# Minibinder design against a Burkholderiaceae superoxide dismutase

Target, superoxide dismutase from Burkholderiaceae: MKYLALLELGPDQQISALGPHLLCEEIAVWDAYRRGALREMYFQKDPLVVSLVLEAADTEAVRSELAKLPLIGHELLQARIVTMGPWLPLEKLFDKNLLKDNEHE

Starting binder: SEEDLDLYITVVSLKMKLHDAMKEYHREARENGESLEELREYFKKEVRAKFKSIIEEVPEGQKELAKQYEKVFLKEVDEFFEENQ

Predicted structure:
Amino acid sequence: MKYLALLELGPDQQISALGPHLLCEEIAVWDAYRRGALREMYFQKDPLVVSLVLEAADTEAVRSELAKLPLIGHELLQARIVTMGPWLPLEKLFDKNLLKDNEHE
Amino acid sequence: SEEDLDLYITVVSLKMKLHDAMKEYHREARENGESLEELREYFKKEVRAKFKSIIEEVPEGQKELAKQYEKVFLKEVDEFFEENQ
Repeated sequence: MKYLALLELGPDQQISALGPHLLCEEIAVWDAYRRGALREMYFQKDPLVVSLVLEAADTEAVRSELAKLPLIGHELLQARIVTMGPWLPLEKLFDKNLLKDNEHE
Repeated sequence: SEEDLDLYITVVSLKMKLHDAMKEYHREARENGESLEELREYFKKEVRAKFKSIIEEVPEGQKELAKQYEKVFLKEVDEFFEENQ
């Protein structure tokens, strides 16, 4: 099942606090992407928002995957899991073309 | 810094494209009986070329971090081909 997680800076955190962890974050992102747990990743700046499209069995598995990310584990970013129901139009907001859903395997 | 974050965003975007390409080319090479060793070296060469450009373009303060990302990427290419023999 696909889940959307929105990551934002934690309270009282600054972008400068992320720097020391970004190399390890890349390694963790690679591992999640390689395993098929992370499918898509998008960045917004000002404010910083990281959007993750995750493949997992349930929300507990999503939280387990997110906890492996150093920026989450160090409480520098906080995640909100967006419940994506069975309603097809929500999936279209994250895919530019409905026919492309099958490209994610 | 914001420059560290910009570099990270660039690197992650590159990694996702690299991984997708490696999966597709690996499947085709297996189906066609092509050399996986040659394909591994092709991707390592592409990584080195991309990071040469990135290192030249980033501010001086980010050049060492970009070199660290390159080393990690090269290791991750090797890991992909070791796991998908």

All structures and effects on binding described here were computed from predictions of the interface, and none was measured.

## Helix 3 opposite target E26 and W30

Round 1 made the binder mutation E76->Q, and the variant was predicted to be a roughly equivalent binder. Binder E76, on helix 3, had rested against target W30 with its negative charge close to that of target E26. Glutamine kept the W30 contact and replaced the charge pairing with a hydrogen bond to E26. That looked favorable but brought no clear gain, so the starting design remained the running best.

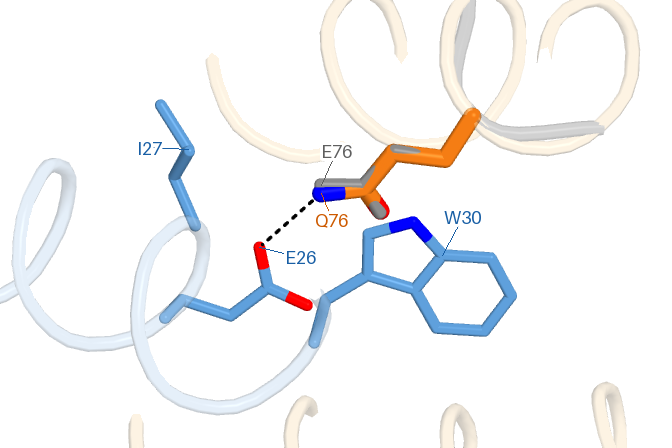
E76->Q beside target E26, I27 and W30, with the old side chain in gray, the new one in orange and target residues in blue. Each close-up shows one of several predicted models, with close polar atoms joined by dashes; a bond that most other predictions lack is treated as absent in the text.

Round 2 combined D4->E, F73->W and E76->Y, which together were predicted to destabilize binding. On helix 1, binder E4 reached target G19, which the shorter aspartate had only grazed. W73 hydrogen-bonded to target E26 where phenylalanine had leaned on it, and Y76 still met target W30. These contacts did not explain the decline, and the set was dropped.

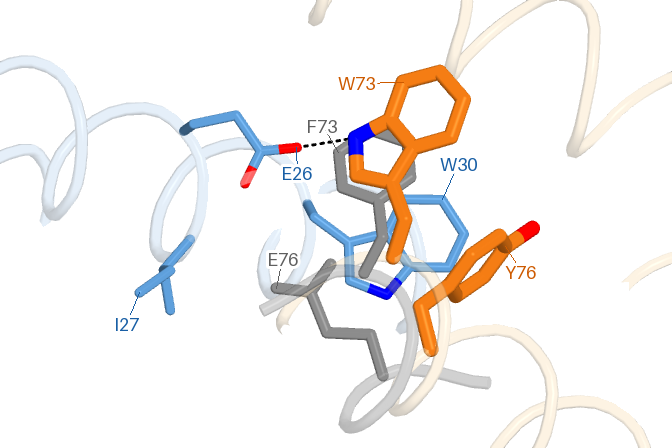
E76->Y and F73->W with target E26, I27 and W30.

Round 3 introduced I9->T, F73->H and E76->W, and the modelled interaction suffered badly. Binder I9 had touched both F43 and K45 of the target, whereas the smaller, more polar threonine held only F43. H73 had little contact with target E26, and W76 stayed against target W30. Thinner packing may have contributed, though no single mutation could be blamed.

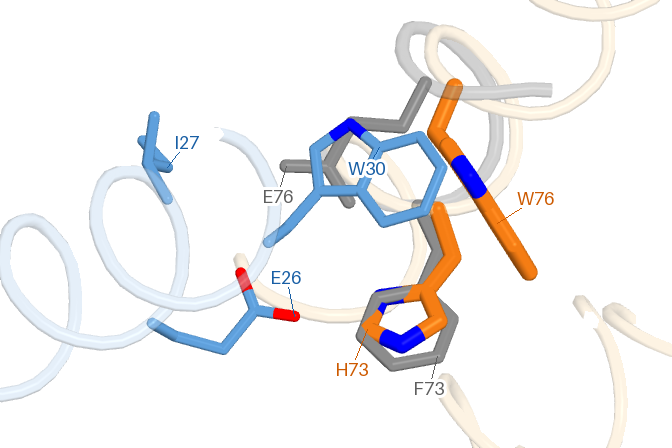
E76->W and F73->H with target E26, I27 and W30.

## Helix 1 opposite target W30 and Y33

With S13->N, H19->V and E46->L in round 4, the binder was predicted to bind the target better. V19 lay against target W30 and Y33, as histidine had, and a compact nonpolar side chain plausibly suited those rings. N13 made a faint new contact with target F43, while binder position 46, on helix 2, had no lasting target contact before or after. The gain came although binder K15 lost its salt bridge to target E26. The credit could not be divided, and all three mutations entered the running best.

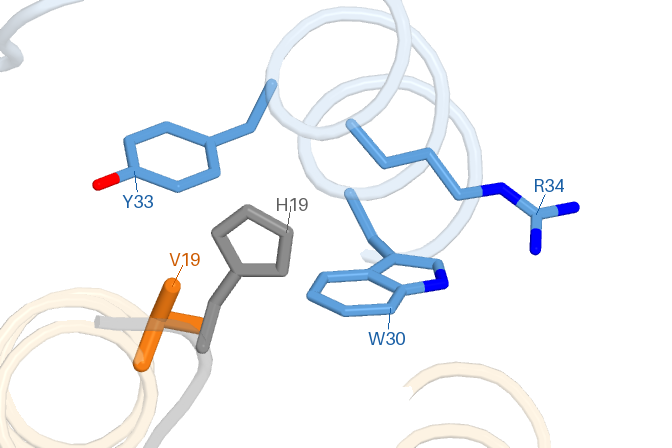
H19->V with target W30, Y33 and R34.

## The surface around target W30

Round 5 tested E76->M, and computed affinity fell far below the running best. Methionine kept the contact with target W30 and removed the like charge near target E26, and binder K15 recovered its salt bridge. However, binder K15, M16 and F73 came away from target W30, Y33 and E26, respectively. The mutation appeared to unsettle packing on both contacting helices.

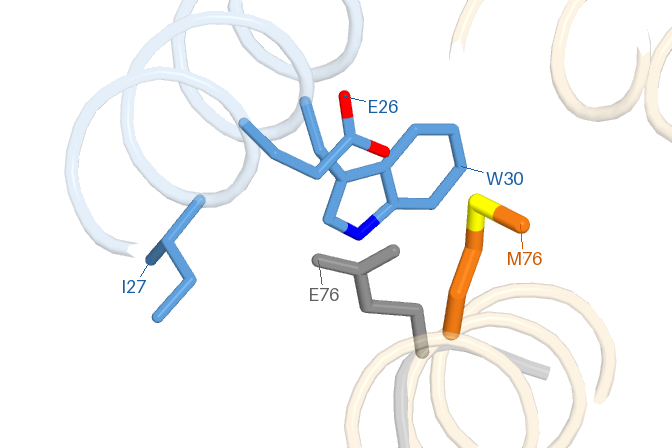
E76->M with target E26, I27 and W30.

Round 6, F80->V, gave a binder predicted to be impaired. Valine at this helix 3 position sat more firmly against target W30 than phenylalanine had, and binder K15 engaged target E26 again. Meanwhile binder V12 lost target M41, and F73 lost target E26. The large ring may have supported the binder's own helix packing, which a closer local contact could not replace.

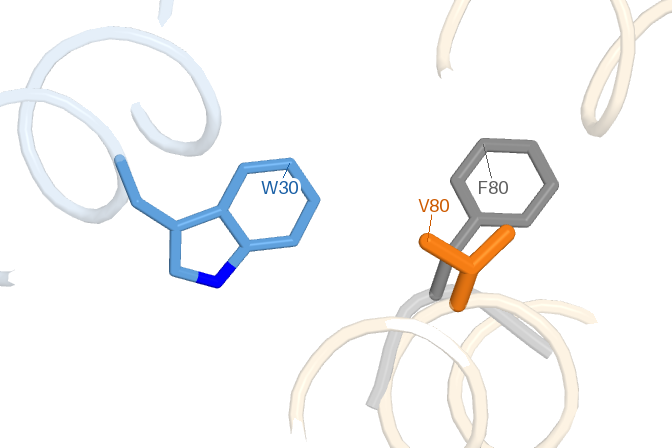
F80->V with target W30.

In round 7, E76->L was predicted to be strongly destabilizing for binding. Leucine also kept target W30 and brought back the K15 salt bridge, but binder V12, M16 and F73 lost target M41, Y33 and E26, respectively. Set beside the tolerated glutamine and the poor methionine, this suggested that position 76 needed a polar tip near target E26, even a negatively charged one.

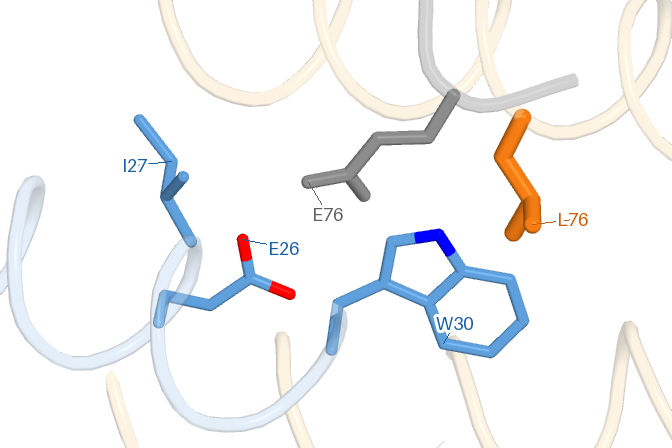
E76->L with target E26, I27 and W30.

## The patch around target L22 and F43

Round 8 brought in L5->Y, V12->M and Y69->W, and the predicted interaction suffered heavily. Binder Y5 added target L18 and L22 to leucine's partners, I15 and L48. M12 kept target F43 but traded M41 for E26 and V29, and W69 added target L22 to L23 and E26. Binder V72 lost target I27. Three larger side chains may have crowded the interface despite their wider reach, but their separate effects were unknown.

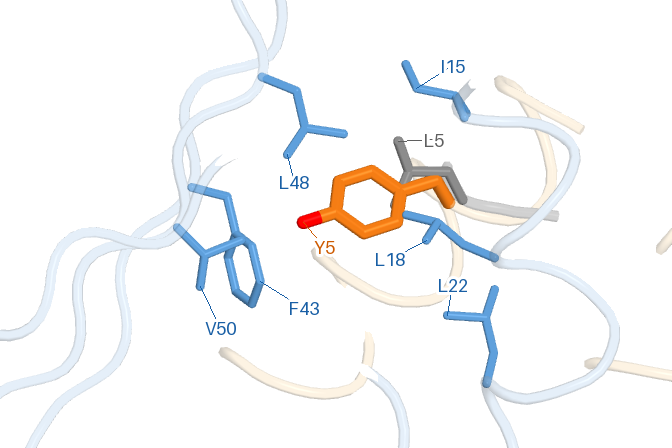
L5->Y with target I15, L18, L22, F43, L48 and V50.

## Polar contacts at target E26 and R34

Round 9 made F73->Q, which was expected to bind better and became the running best. Phenylalanine had pressed against target E26, whereas glutamine only brushed it in this model. Binder K15 now lay along E26, with a salt bridge and a hydrogen bond to its backbone. A polar neighbor probably suited the carboxylate better than a nonpolar ring did. The salt bridge alone was an unlikely explanation, since it had also returned in rounds 5 through 8.

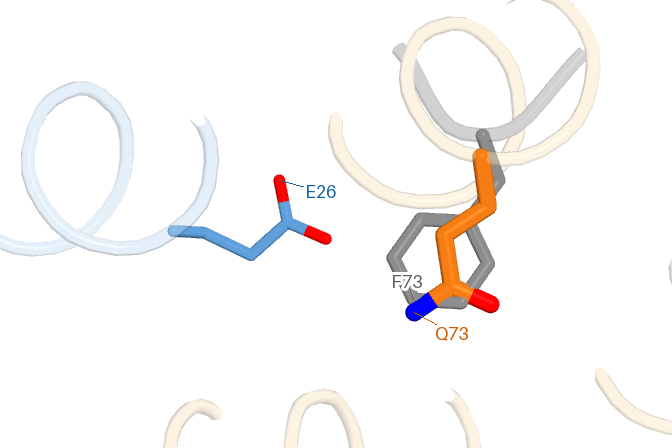
F73->Q with target E26.

With E79->R in round 10, computed affinity declined sharply. Binder E79, on helix 3, had hydrogen-bonded to target W30 and lain against target R34, forming a salt bridge with it. Arginine still touched R34 but set positive charge against positive charge and lost the hydrogen bond. Binder K23 also lost its hydrogen bond to target Y33, and F80 left W30. The charge reversal was the likely cause.

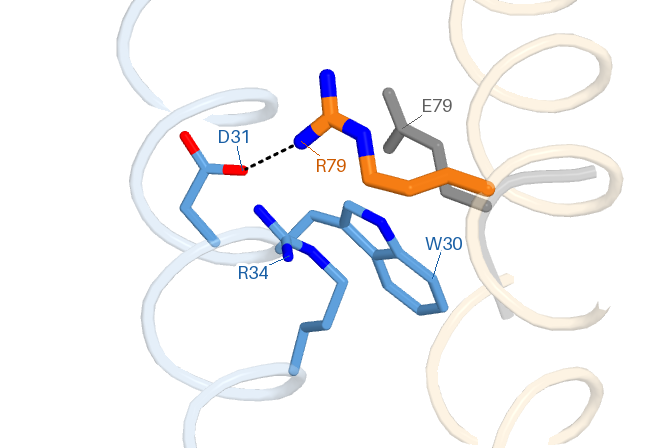
E79->R with target W30, D31 and R34.

Round 11 combined M16->P, Y42->F and E76->R, for a predicted verdict of severely impaired binding. R76 formed a salt bridge with target E26, P16 met target Y33, and binder position 42 stayed clear of the target. Hydrogen bonds from binder K15, K23 and E79 disappeared. Proline lacks the backbone NH that a helix relies on and may have distorted helix 1, but the round did not isolate it.

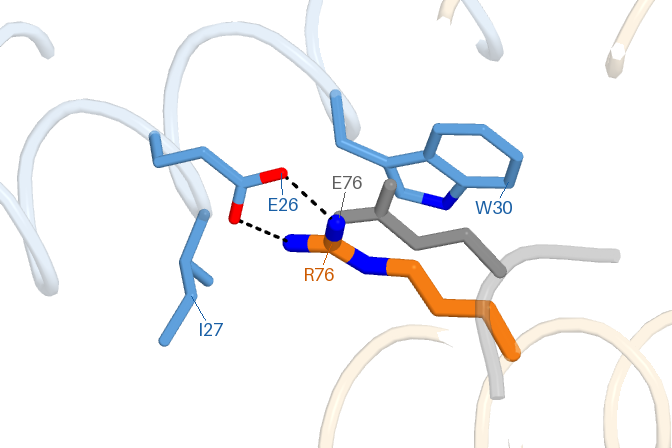
E76->R with target E26, I27 and W30.

Round 12 tested E83->V, which was predicted to destabilize binding. Binder E83, near the end of helix 3, had formed a salt bridge with target R34, and valine made no lasting target contact. The E79 salt bridge to R34 and the K23 hydrogen bond to target Y33 went too. The two glutamates appeared to work together in holding the arginine.

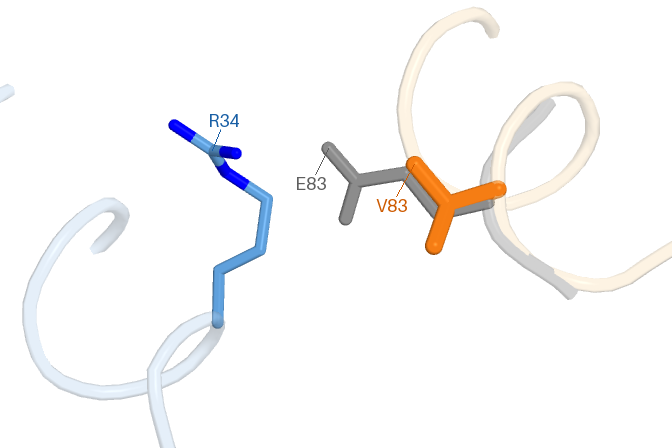
E83->V with target R34.

## The patch formed by target V29, Y33 and M41

Round 13 introduced M16->F, and the modelled interaction benefited. In the running best, binder M16 had only skimmed target V29 and M41. Phenylalanine settled against both and against target Y33, while binder Y69 gained target L22. A broad, rigid ring probably filled this hydrophobic patch better than flexible methionine. F16 was carried into the running best.

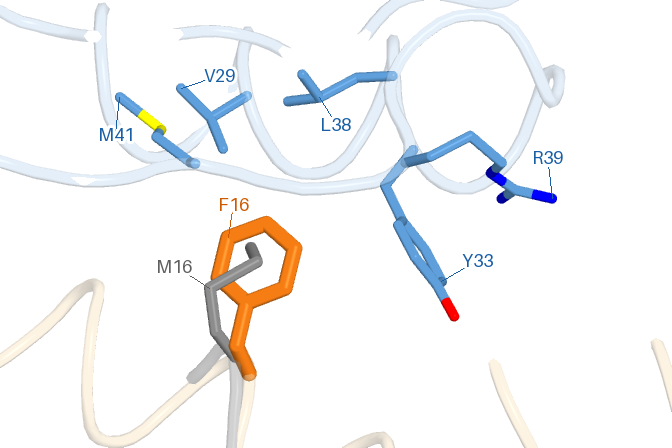
M16->F with target V29, Y33, L38, R39 and M41.

## Contacts along the target helix from L22 to R34

With K15->F, Y69->R and E83->Y in round 14, the binder was expected to bind much worse. F15 lay against target W30 and Y33 but gave up the salt bridge to target E26. R69 supplied its own bridge to E26, kept target L22 and L23, and hydrogen-bonded to the L22 backbone. Y83 lost target R34, and binder K23 came near the like-charged target R39. The missing E83 bridge echoed round 12, though any of the mutations could have contributed.

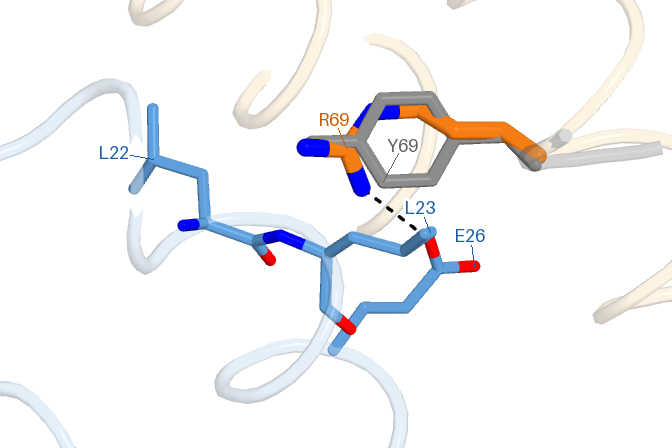
Y69->R with target L22, L23 and E26.

Round 15 made Y69->P, and computed affinity dropped far below the running best. Tyrosine had covered target L22, L23 and E26, while proline scarcely reached L23 and E26. Farther along helix 3, binder E79 no longer lay against target R34. Both the lost ring and strain in the helix were plausible causes.

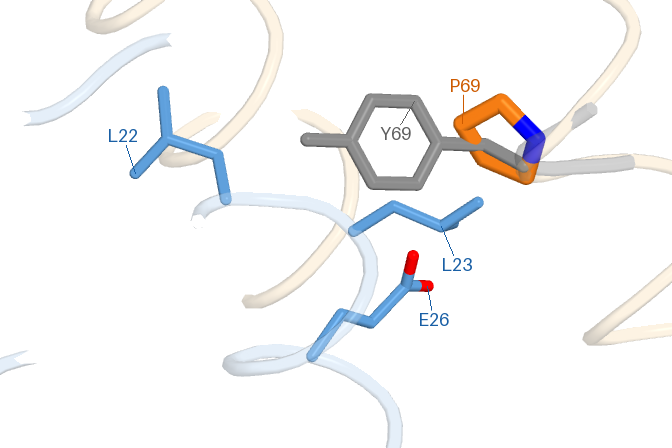
Y69->P with target L22, L23 and E26.

Round 16, E79->G, produced a binder predicted to be impaired. Without a side chain, the position lost its hydrogen bond to target W30 and its salt bridge to target R34. Binder Y69 also left target L22, and Q73 lost the hydrogen bond to target E26 that it made in the running best. This suggested that E79 helped seat much of helix 3.

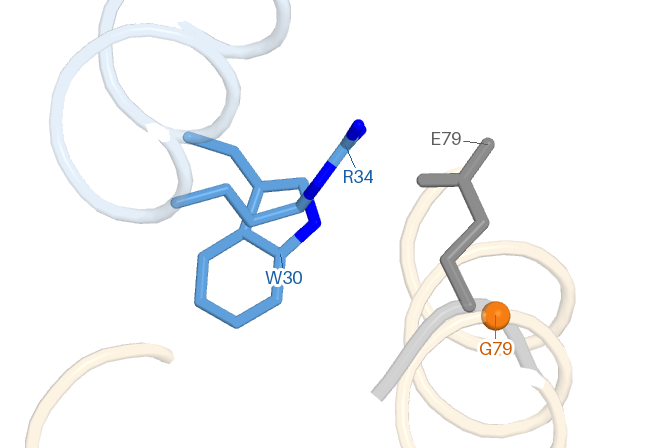
E79->G with target W30 and R34.

In round 17, E79->A was predicted to be strongly destabilizing. Alanine made only marginal contact with target R34, and the same Y69 and Q73 contacts vanished. Because alanine favors helices, the result pointed to the missing carboxylate more than to backbone flexibility. The contacts did not explain why it fared worse than glycine.

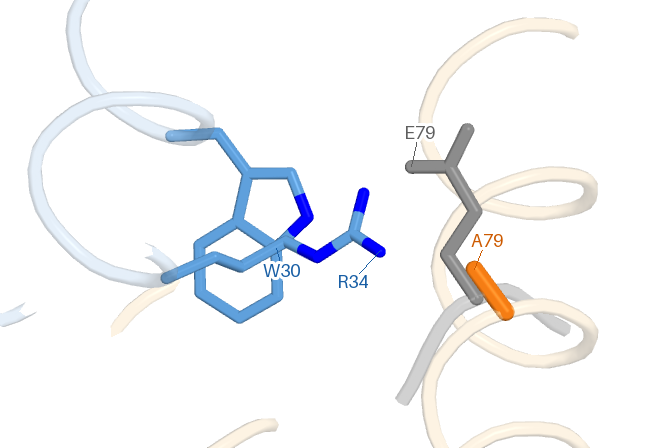
E79->A with target W30 and R34.

Round 18 combined K15->G, E28->L and Q73->F, and the modelled interaction was largely unaffected. G15 gave up the salt bridge to target E26 and hardly reached target W30. F73 exchanged glutamine's hydrogen bond for packing against E26 and W30, and binder position 28 stayed off the target. Binder F16, L18 and V19 gained target L38, W30 and R34, respectively, while binder L5, I9 and V11 each lost a contact. These shifts may have balanced out, and the running best stayed unchanged.

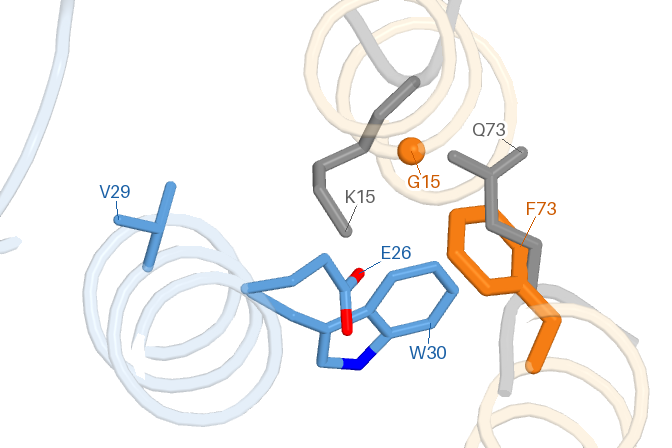
K15->G and Q73->F with target E26, V29 and W30.

## What the target wants from a binder

The best design came from round 13. It carried S13->N, H19->V, E46->L, F73->Q and M16->F, and was predicted to bind far better than the start.

Its sequence: SEEDLDLYITVVNLKFKLVDAMKEYHREARENGESLEELREYFKKLVRAKFKSIIEEVPEGQKELAKQYEKVQLKEVDEFFEENQ

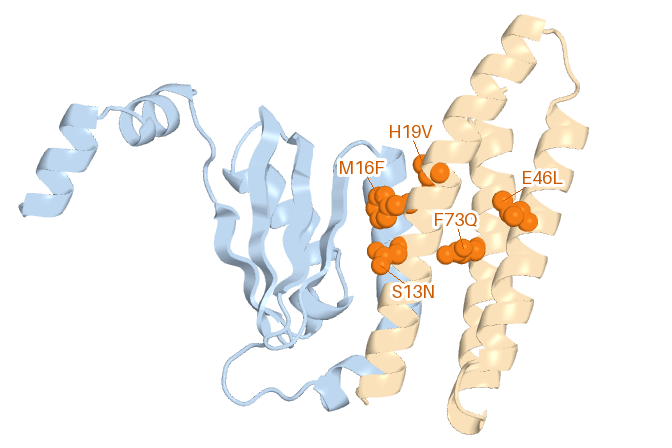
The whole final complex, with the target in pale blue, the binder in pale orange and the side chains that differ from the start as orange spheres.

On helix 1, the predictions favored an aromatic ring at binder position 16, against target V29, Y33 and M41. V19 met target W30 and Y33, though its benefit was never isolated. Binder L5, Y8, I9 and V12 covered the nonpolar surface of target I15, L22, F43 and L48, while E2 and D6 paired with target K45. None of these six was varied alone.

On helix 3, the predictions favored glutamates at binder positions 79 and 83 facing target R34, with E79 also bonding to target W30. They supported keeping Y69 over target L22 and L23, and F80 beside W30. Around target E26 they favored polar side chains: glutamate or glutamine at 76, and glutamine at 73. Even so, Q73 and the K15 salt bridge could be given up together in one combination at little predicted cost.

The predictions argued against nonpolar replacements at binder position 76, loss or reversal of the negative charges facing target R34, proline in the contacting helices, and enlarging positions 5, 12 and 69 together. An added salt bridge or a wider footprint was not enough, and such gains often came with lost contacts elsewhere and weaker predicted binding.